The target is acyl carrier protein from Clostridia.

Target sequence: MVLEKVKAILSEQFDVEEDSITPDTNLSEDLEADSLDVVDLLMSIEDEFEIEVPDEEIENIKTVDQLVKYIEANMK

Starting minibinder sequence: PPPTPEEIARLAREAFLDALREEDEPDIERGIVLAYQKAKDRMREIVRSSGSIRLARIALPVMRPLANEELQRRRAANGNQ

Modelled complex:
Amino acid sequence: MVLEKVKAILSEQFDVEEDSITPDTNLSEDLEADSLDVVDLLMSIEDEFEIEVPDEEIENIKTVDQLVKYIEANMK
Amino acid sequence: PPPTPEEIARLAREAFLDALREEDEPDIERGIVLAYQKAKDRMREIVRSSGSIRLARIALPVMRPLANEELQRRRAANGNQ
């Protein structure tokens, strides 16, 4: 399940409980991620799902739901 | 002048290894995570005028394998103990 894998990755990177992460969680506002943190996250996502996330898409991914939707759209 | 990609890579390696040496967290995995986060903070400070994306694209490919290799090494040492 994409959401569950994303929650596990976020939990490990940001040291928060998986259960505290929802589709509405905001990476910058709730997890205090800056661009370095987001690229780090996306490298983990790229490795897990075998996708590529171009740098120009980074600004469009602000919430967990947006990240999950991007992954689902690009896994194939 | 701004640091070259080679200088950024060298600084990233040193930042992680220094943070790992200073880390005293008893949980092995937690300690490596904390060292990795400290290294990211150090890199932000060193390359303050560079975009975070450029820094990330040079520094993280150096630091991520180092953190993973250290985790695997420590798990192998502890996994049968």

All structures and binding effects described here, however plausible, are computed predictions and have not been measured.

The binder mutant S52T/L60H is predicted to weaken binding greatly relative to the starting design, which is the reference until a mutant improves on it. In the reference, loop residue S52 only grazes target S35, whereas L60 on helix 3 lies against target L36, V39, D40 and M43. The mutant cannot be placed on the target with confidence. A polar histidine probably suits this largely hydrophobic patch poorly, although the two substitutions are not tested separately.

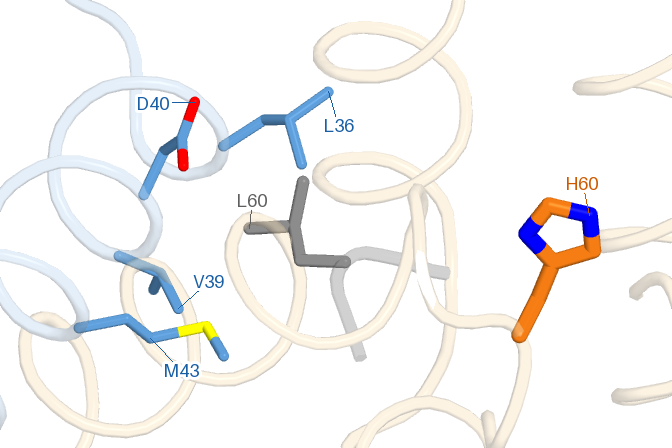
L60H, overlaid on the earlier design's pose, with the old side chain in gray, the new one in orange and target L36, V39, D40 and M43 in blue. Here and below, any dashes link polar atoms that lie close in one sampled model; only those that persist from model to model count as bonds in the text.

K40H, on binder helix 2, scores far below the reference. K40 rests against target L36 and forms salt bridges with target D37 and D40, while the mutant has no reliable binding pose. Histidine is shorter than lysine and mostly uncharged at neutral pH, so it likely lacks the reach and charge that these acidic residues call for.

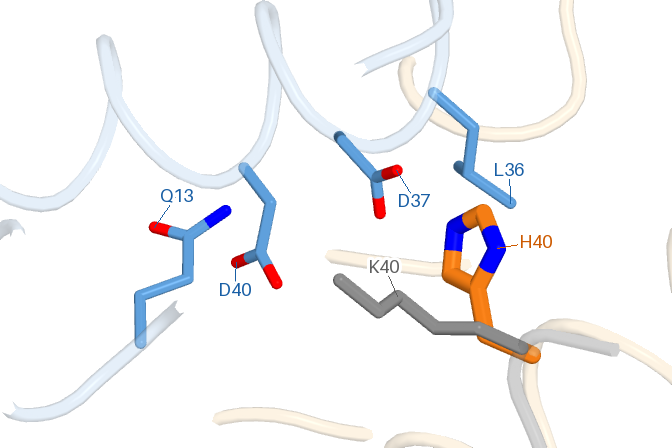
K40H, overlaid on the earlier design's pose, with target Q13, L36, D37 and D40.

With Y36R, also on helix 2, the modelled interaction gets weaker. Y36 lies against target D40 and hydrogen-bonds to it, but with arginine the binder's placement becomes uncertain. A positive charge near an aspartate is evidently not sufficient here, and the shape of the tyrosine ring and the position of its hydroxyl may matter more.

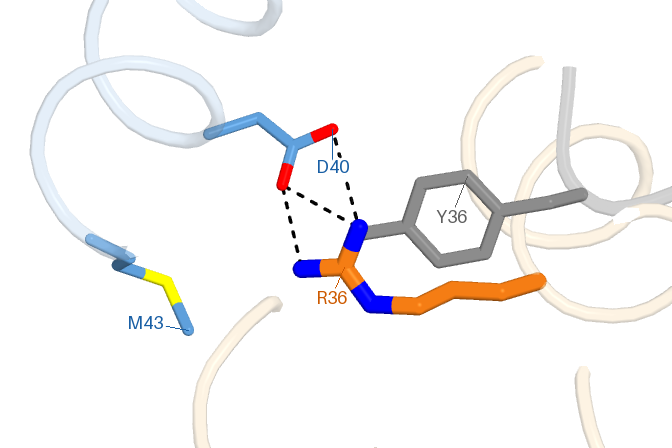
Y36R with target D40 and M43.

V33R/P61A comes out ahead in the prediction and becomes the reference. On helix 2, V33 has no persistent target contact, whereas R33 just reaches target E12. On helix 3, A61 keeps only a trace of the contact that P61 makes with target M43. Elsewhere, binder R48 gains a salt bridge to target D34, and binder K40 and R44 settle against target D40 and D34, respectively. Added positive charge facing an acidic surface and removal of a proline from a helix could each help, but their contributions cannot be separated.

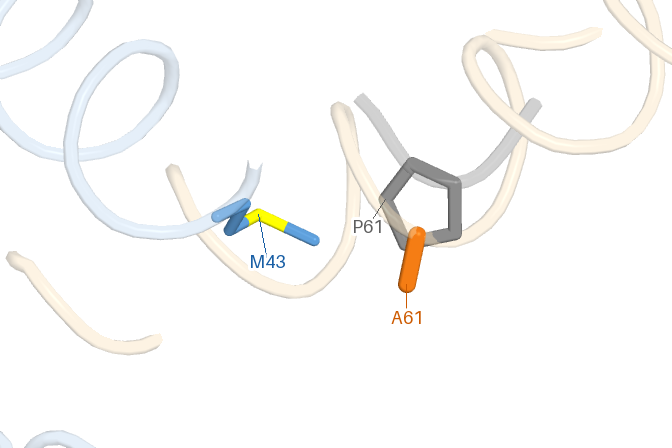
P61A with target M43.

A56M, on helix 3, is predicted to strengthen binding and is carried forward. In the reference, A56 contacts only target V39, while the longer M56 extends across target S35, L36 and V39. Binder R64 also gains packing against target S44, and binder R57 loses its packing against target V39. The flexible, nonpolar methionine probably covers hydrophobic surface that alanine leaves open.

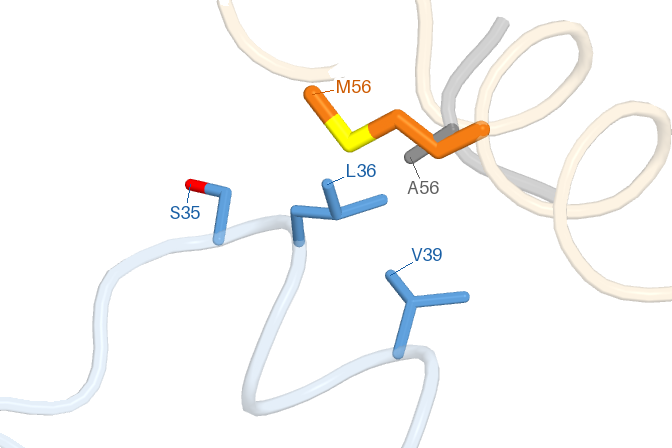
A56M with target S35, L36 and V39.

P65V, further along helix 3, scores above the reference and is retained. Neither residue makes lasting contact with the target, so direct contacts do not explain the gain. Replacing proline restores a backbone amide hydrogen and may regularize the helix, adjusting how the binder sits. Consistent with such a shift, binder R33 gains a salt bridge to target E12 and binder V47 meets target L36, while binder R64 loses its packing against target S44 and a hydrogen bond to the backbone of target M43.

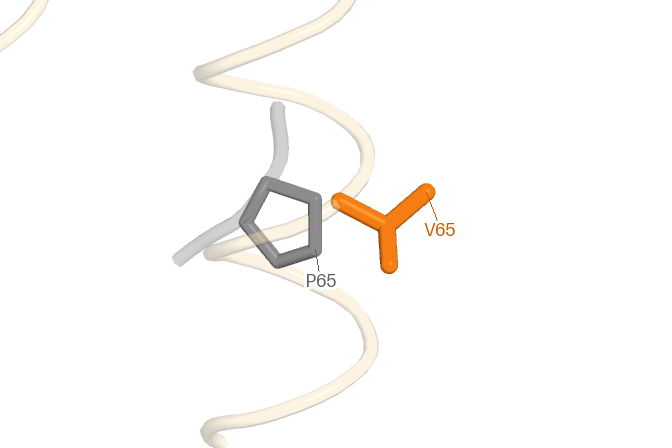
P65V, with no target residue near enough to be drawn.

For Q37R/M43V, both on helix 2, the modelled interaction gets stronger, and this mutant becomes the reference. Q37 has no stable partner on the target, whereas R37 hydrogen-bonds to the backbone of target E12. Binder M43 only brushes target L36, and V43 gives up that contact. Binder R48 additionally packs against target D34. The new hydrogen bond and extra positive charge offer a plausible explanation, although a contribution from M43V cannot be excluded.

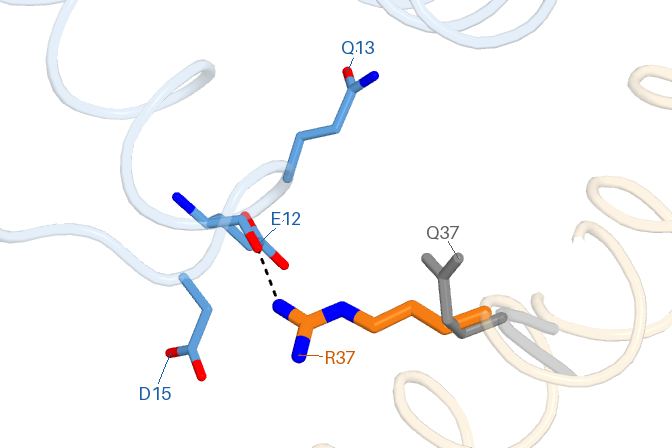
Q37R with target E12, Q13 and D15.

D18E/R64P is predicted to be severely damaging. Position 18, on binder helix 1, does not engage the target with either side chain. R64, on helix 3, forms salt bridges with target D40 and D47, hydrogen-bonds to target S44 and the D40 backbone, and lies against target M43. Proline retains none of this and may also distort the helix. Binder V47 and R48 lose their contacts with target L36 and D34, respectively, and new packing of binder V43 against target L36 and binder I53 against target V39 does not make up the difference.

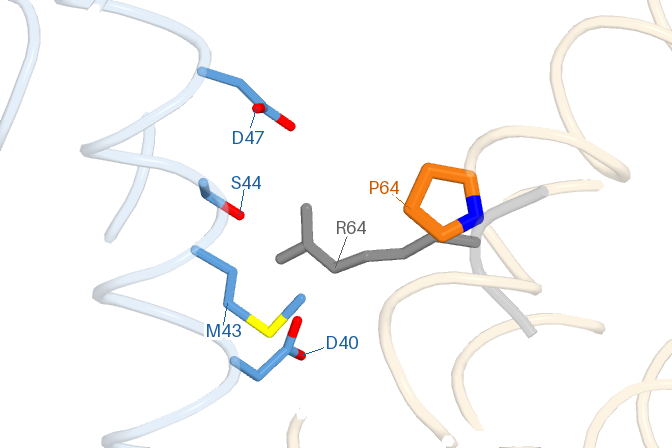
R64P with target D40, M43, S44 and D47.

R75L, on helix 3, is predicted to be tolerated, scoring about level with the reference. Neither arginine nor leucine holds a contact with the target, which suggests that not every positive charge on the binder contributes to binding. The substitution is not carried forward.

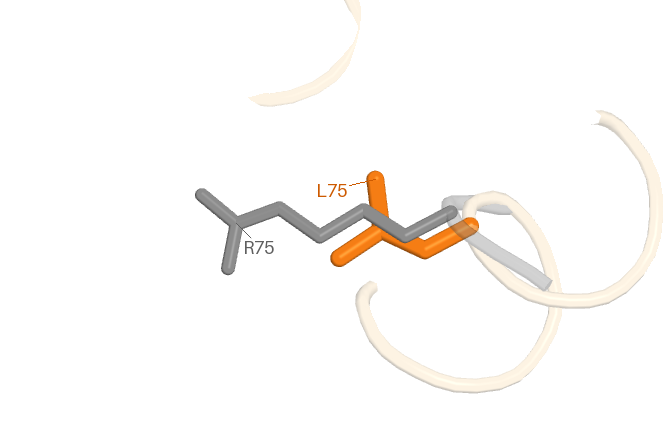
R75L, with no target residue near enough to be drawn.

V47A/R57F comes out far behind in the prediction. On helix 2, shortening V47 to alanine leaves only marginal contact with target L36. On helix 3, R57 forms salt bridges with target E46 and D55, hydrogen-bonds to the backbone of target V53 and rests on target M43, whereas F57 keeps only the M43 contact. Both the reduced hydrophobic packing and the lost polar interactions may contribute.

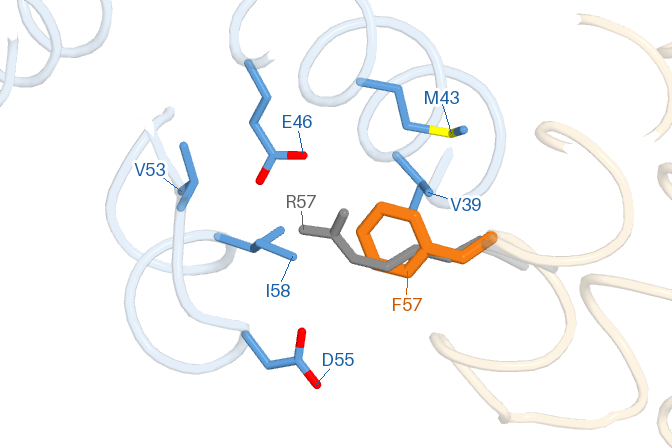
R57F with target V39, M43, E46, V53, D55 and I58.

R57I alone is predicted to weaken binding. Isoleucine makes only glancing contact with target V39, M43 and D55, and cannot supply the salt bridges or hydrogen bond of arginine. With binder V47 intact, this mutant indicates that R57 matters in its own right, probably because it combines length with a charged tip.

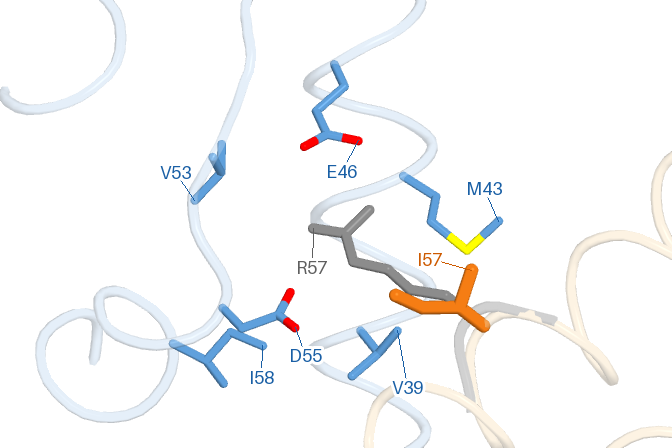
R57I with target V39, M43, E46, V53, D55 and I58.

I53T, near the start of helix 3, scores far below the reference. I53 sits against target D55 and I58, and no dependable pose emerges with threonine. Both side chains are β-branched, but threonine is smaller and more polar, so it probably provides too little nonpolar surface to cover target I58.

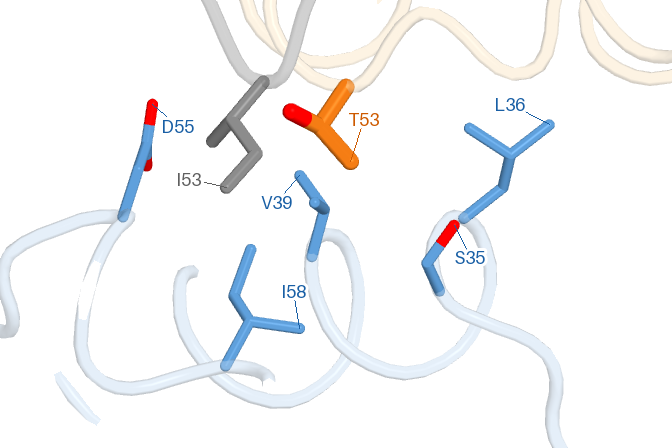
I53T with target S35, L36, V39, D55 and I58.

A61I/R64E, both on helix 3, comes out behind in the prediction. I61 packs against target M43, which A61 scarcely reaches, but E64 replaces the salt bridges and hydrogen bonds of arginine with a negative charge close to target D47. Lost pairing and repulsion likely outweigh any benefit of the added packing. The decline is smaller than with D18E/R64P, perhaps because glutamate suits a helix better than proline, though the accompanying substitutions also differ.

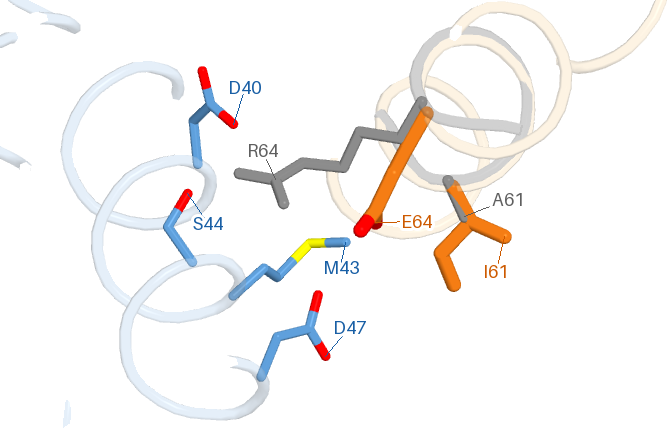
R64E and A61I with target D40, M43, S44 and D47.

With M56Y, the modelled interaction gets much weaker. Y56 keeps the contacts of methionine with target L36 and V39, loses target S35, and both touches and hydrogen-bonds to target D40. Binder Y36 meanwhile loses its own hydrogen bond to that aspartate, and binder R33 loses its packing and salt bridge with target E12. Although binder R44 gains a salt bridge to target D40 and binder R57 meets target V39, the bulky ring appears to rearrange the interface at a net cost.

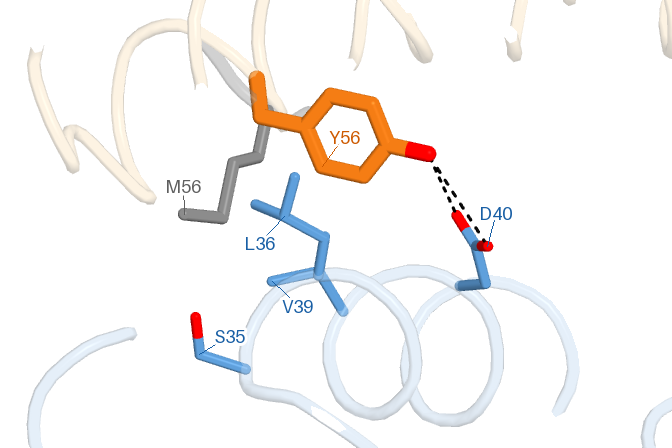
M56Y with target S35, L36, V39 and D40.

R57M is predicted to be strongly damaging. Methionine only skims target V39, M43 and D55, and the polar links of arginine to target E46, D55 and V53 are gone. A long, flexible side chain is therefore not enough. Phenylalanine, isoleucine and methionine all lack the charged group of arginine, the likeliest shared cause, but the contacts do not explain why methionine fares worse than isoleucine.

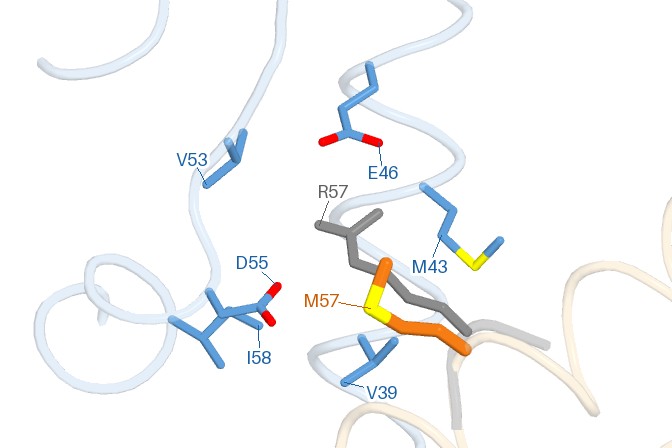
R57M with target V39, M43, E46, V53, D55 and I58.

V47Y/I53H scores below the reference. Y47 fails to maintain the contact of valine with target L36, and neighboring binder R48 loses its packing and salt bridge with target D34. H53 still lies against target D55 and I58 and also reaches target V39, which may explain why the decline is milder than with I53T. The lost contacts cluster around position 47, but a cost from the more polar histidine remains possible.

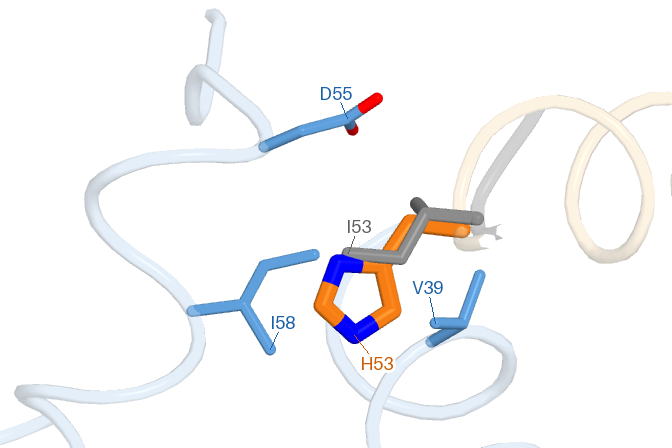
I53H with target V39, D55 and I58.

The best design overall is V33R/Q37R/M43V/A56M/P61A/P65V. It comes out far ahead of the starting design in the prediction, and its interface is modelled with confidence.

Final sequence: PPPTPEEIARLAREAFLDALREEDEPDIERGIRLAYRKAKDRVREIVRSSGSIRLMRIALAVMRVLANEELQRRRAANGNQ

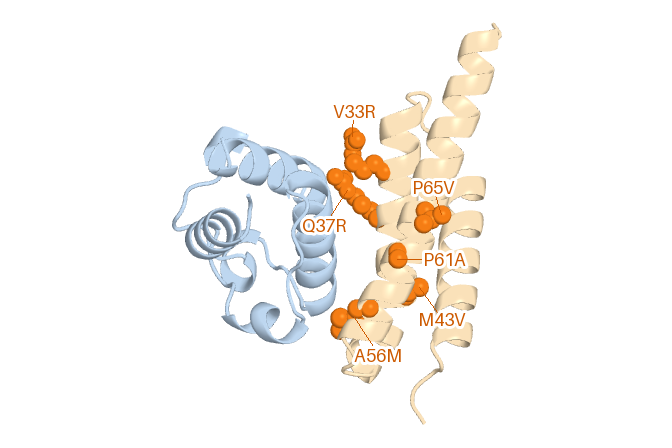
The final complex, with the target in pale blue, the binder in pale orange and the side chains that differ from the start as orange spheres.

The predictions favor a binder that covers the hydrophobic residues of the target, L36, V39, M43 and I58, and meets the surrounding acidic residues with long, positively charged side chains. The nonpolar contacts are best served by a compact valine at binder position 47, isoleucine at 53, a flexible methionine at 56 and leucine at 60. On helix 2, binder K40 pairs with target D37 and D40, and binder Y36 hydrogen-bonds to the latter. On helix 3, binder R57 pairs with target E46 and D55, and binder R64 with target D40 and D47. Binder R44 and R48 engage target D34, although neither is tested by substitution. Arginines at binder positions 33 and 37 extend the interface to target E12, each as part of a favorable double mutant. Replacing proline in helix 3 is favored at position 65 and possibly at 61.

The predictions disfavor histidine at binder position 40, arginine at 36, nonpolar residues at 57, a small polar residue at 53 and a bulky tyrosine at 56. With less certainty, because the evidence comes from double mutants, they also argue against histidine at 60, proline or a negative charge at 64, and alanine or tyrosine at 47. Positive charge appears most useful where it can reach a partner on the target, and a new contact may not repay the loss of established ones.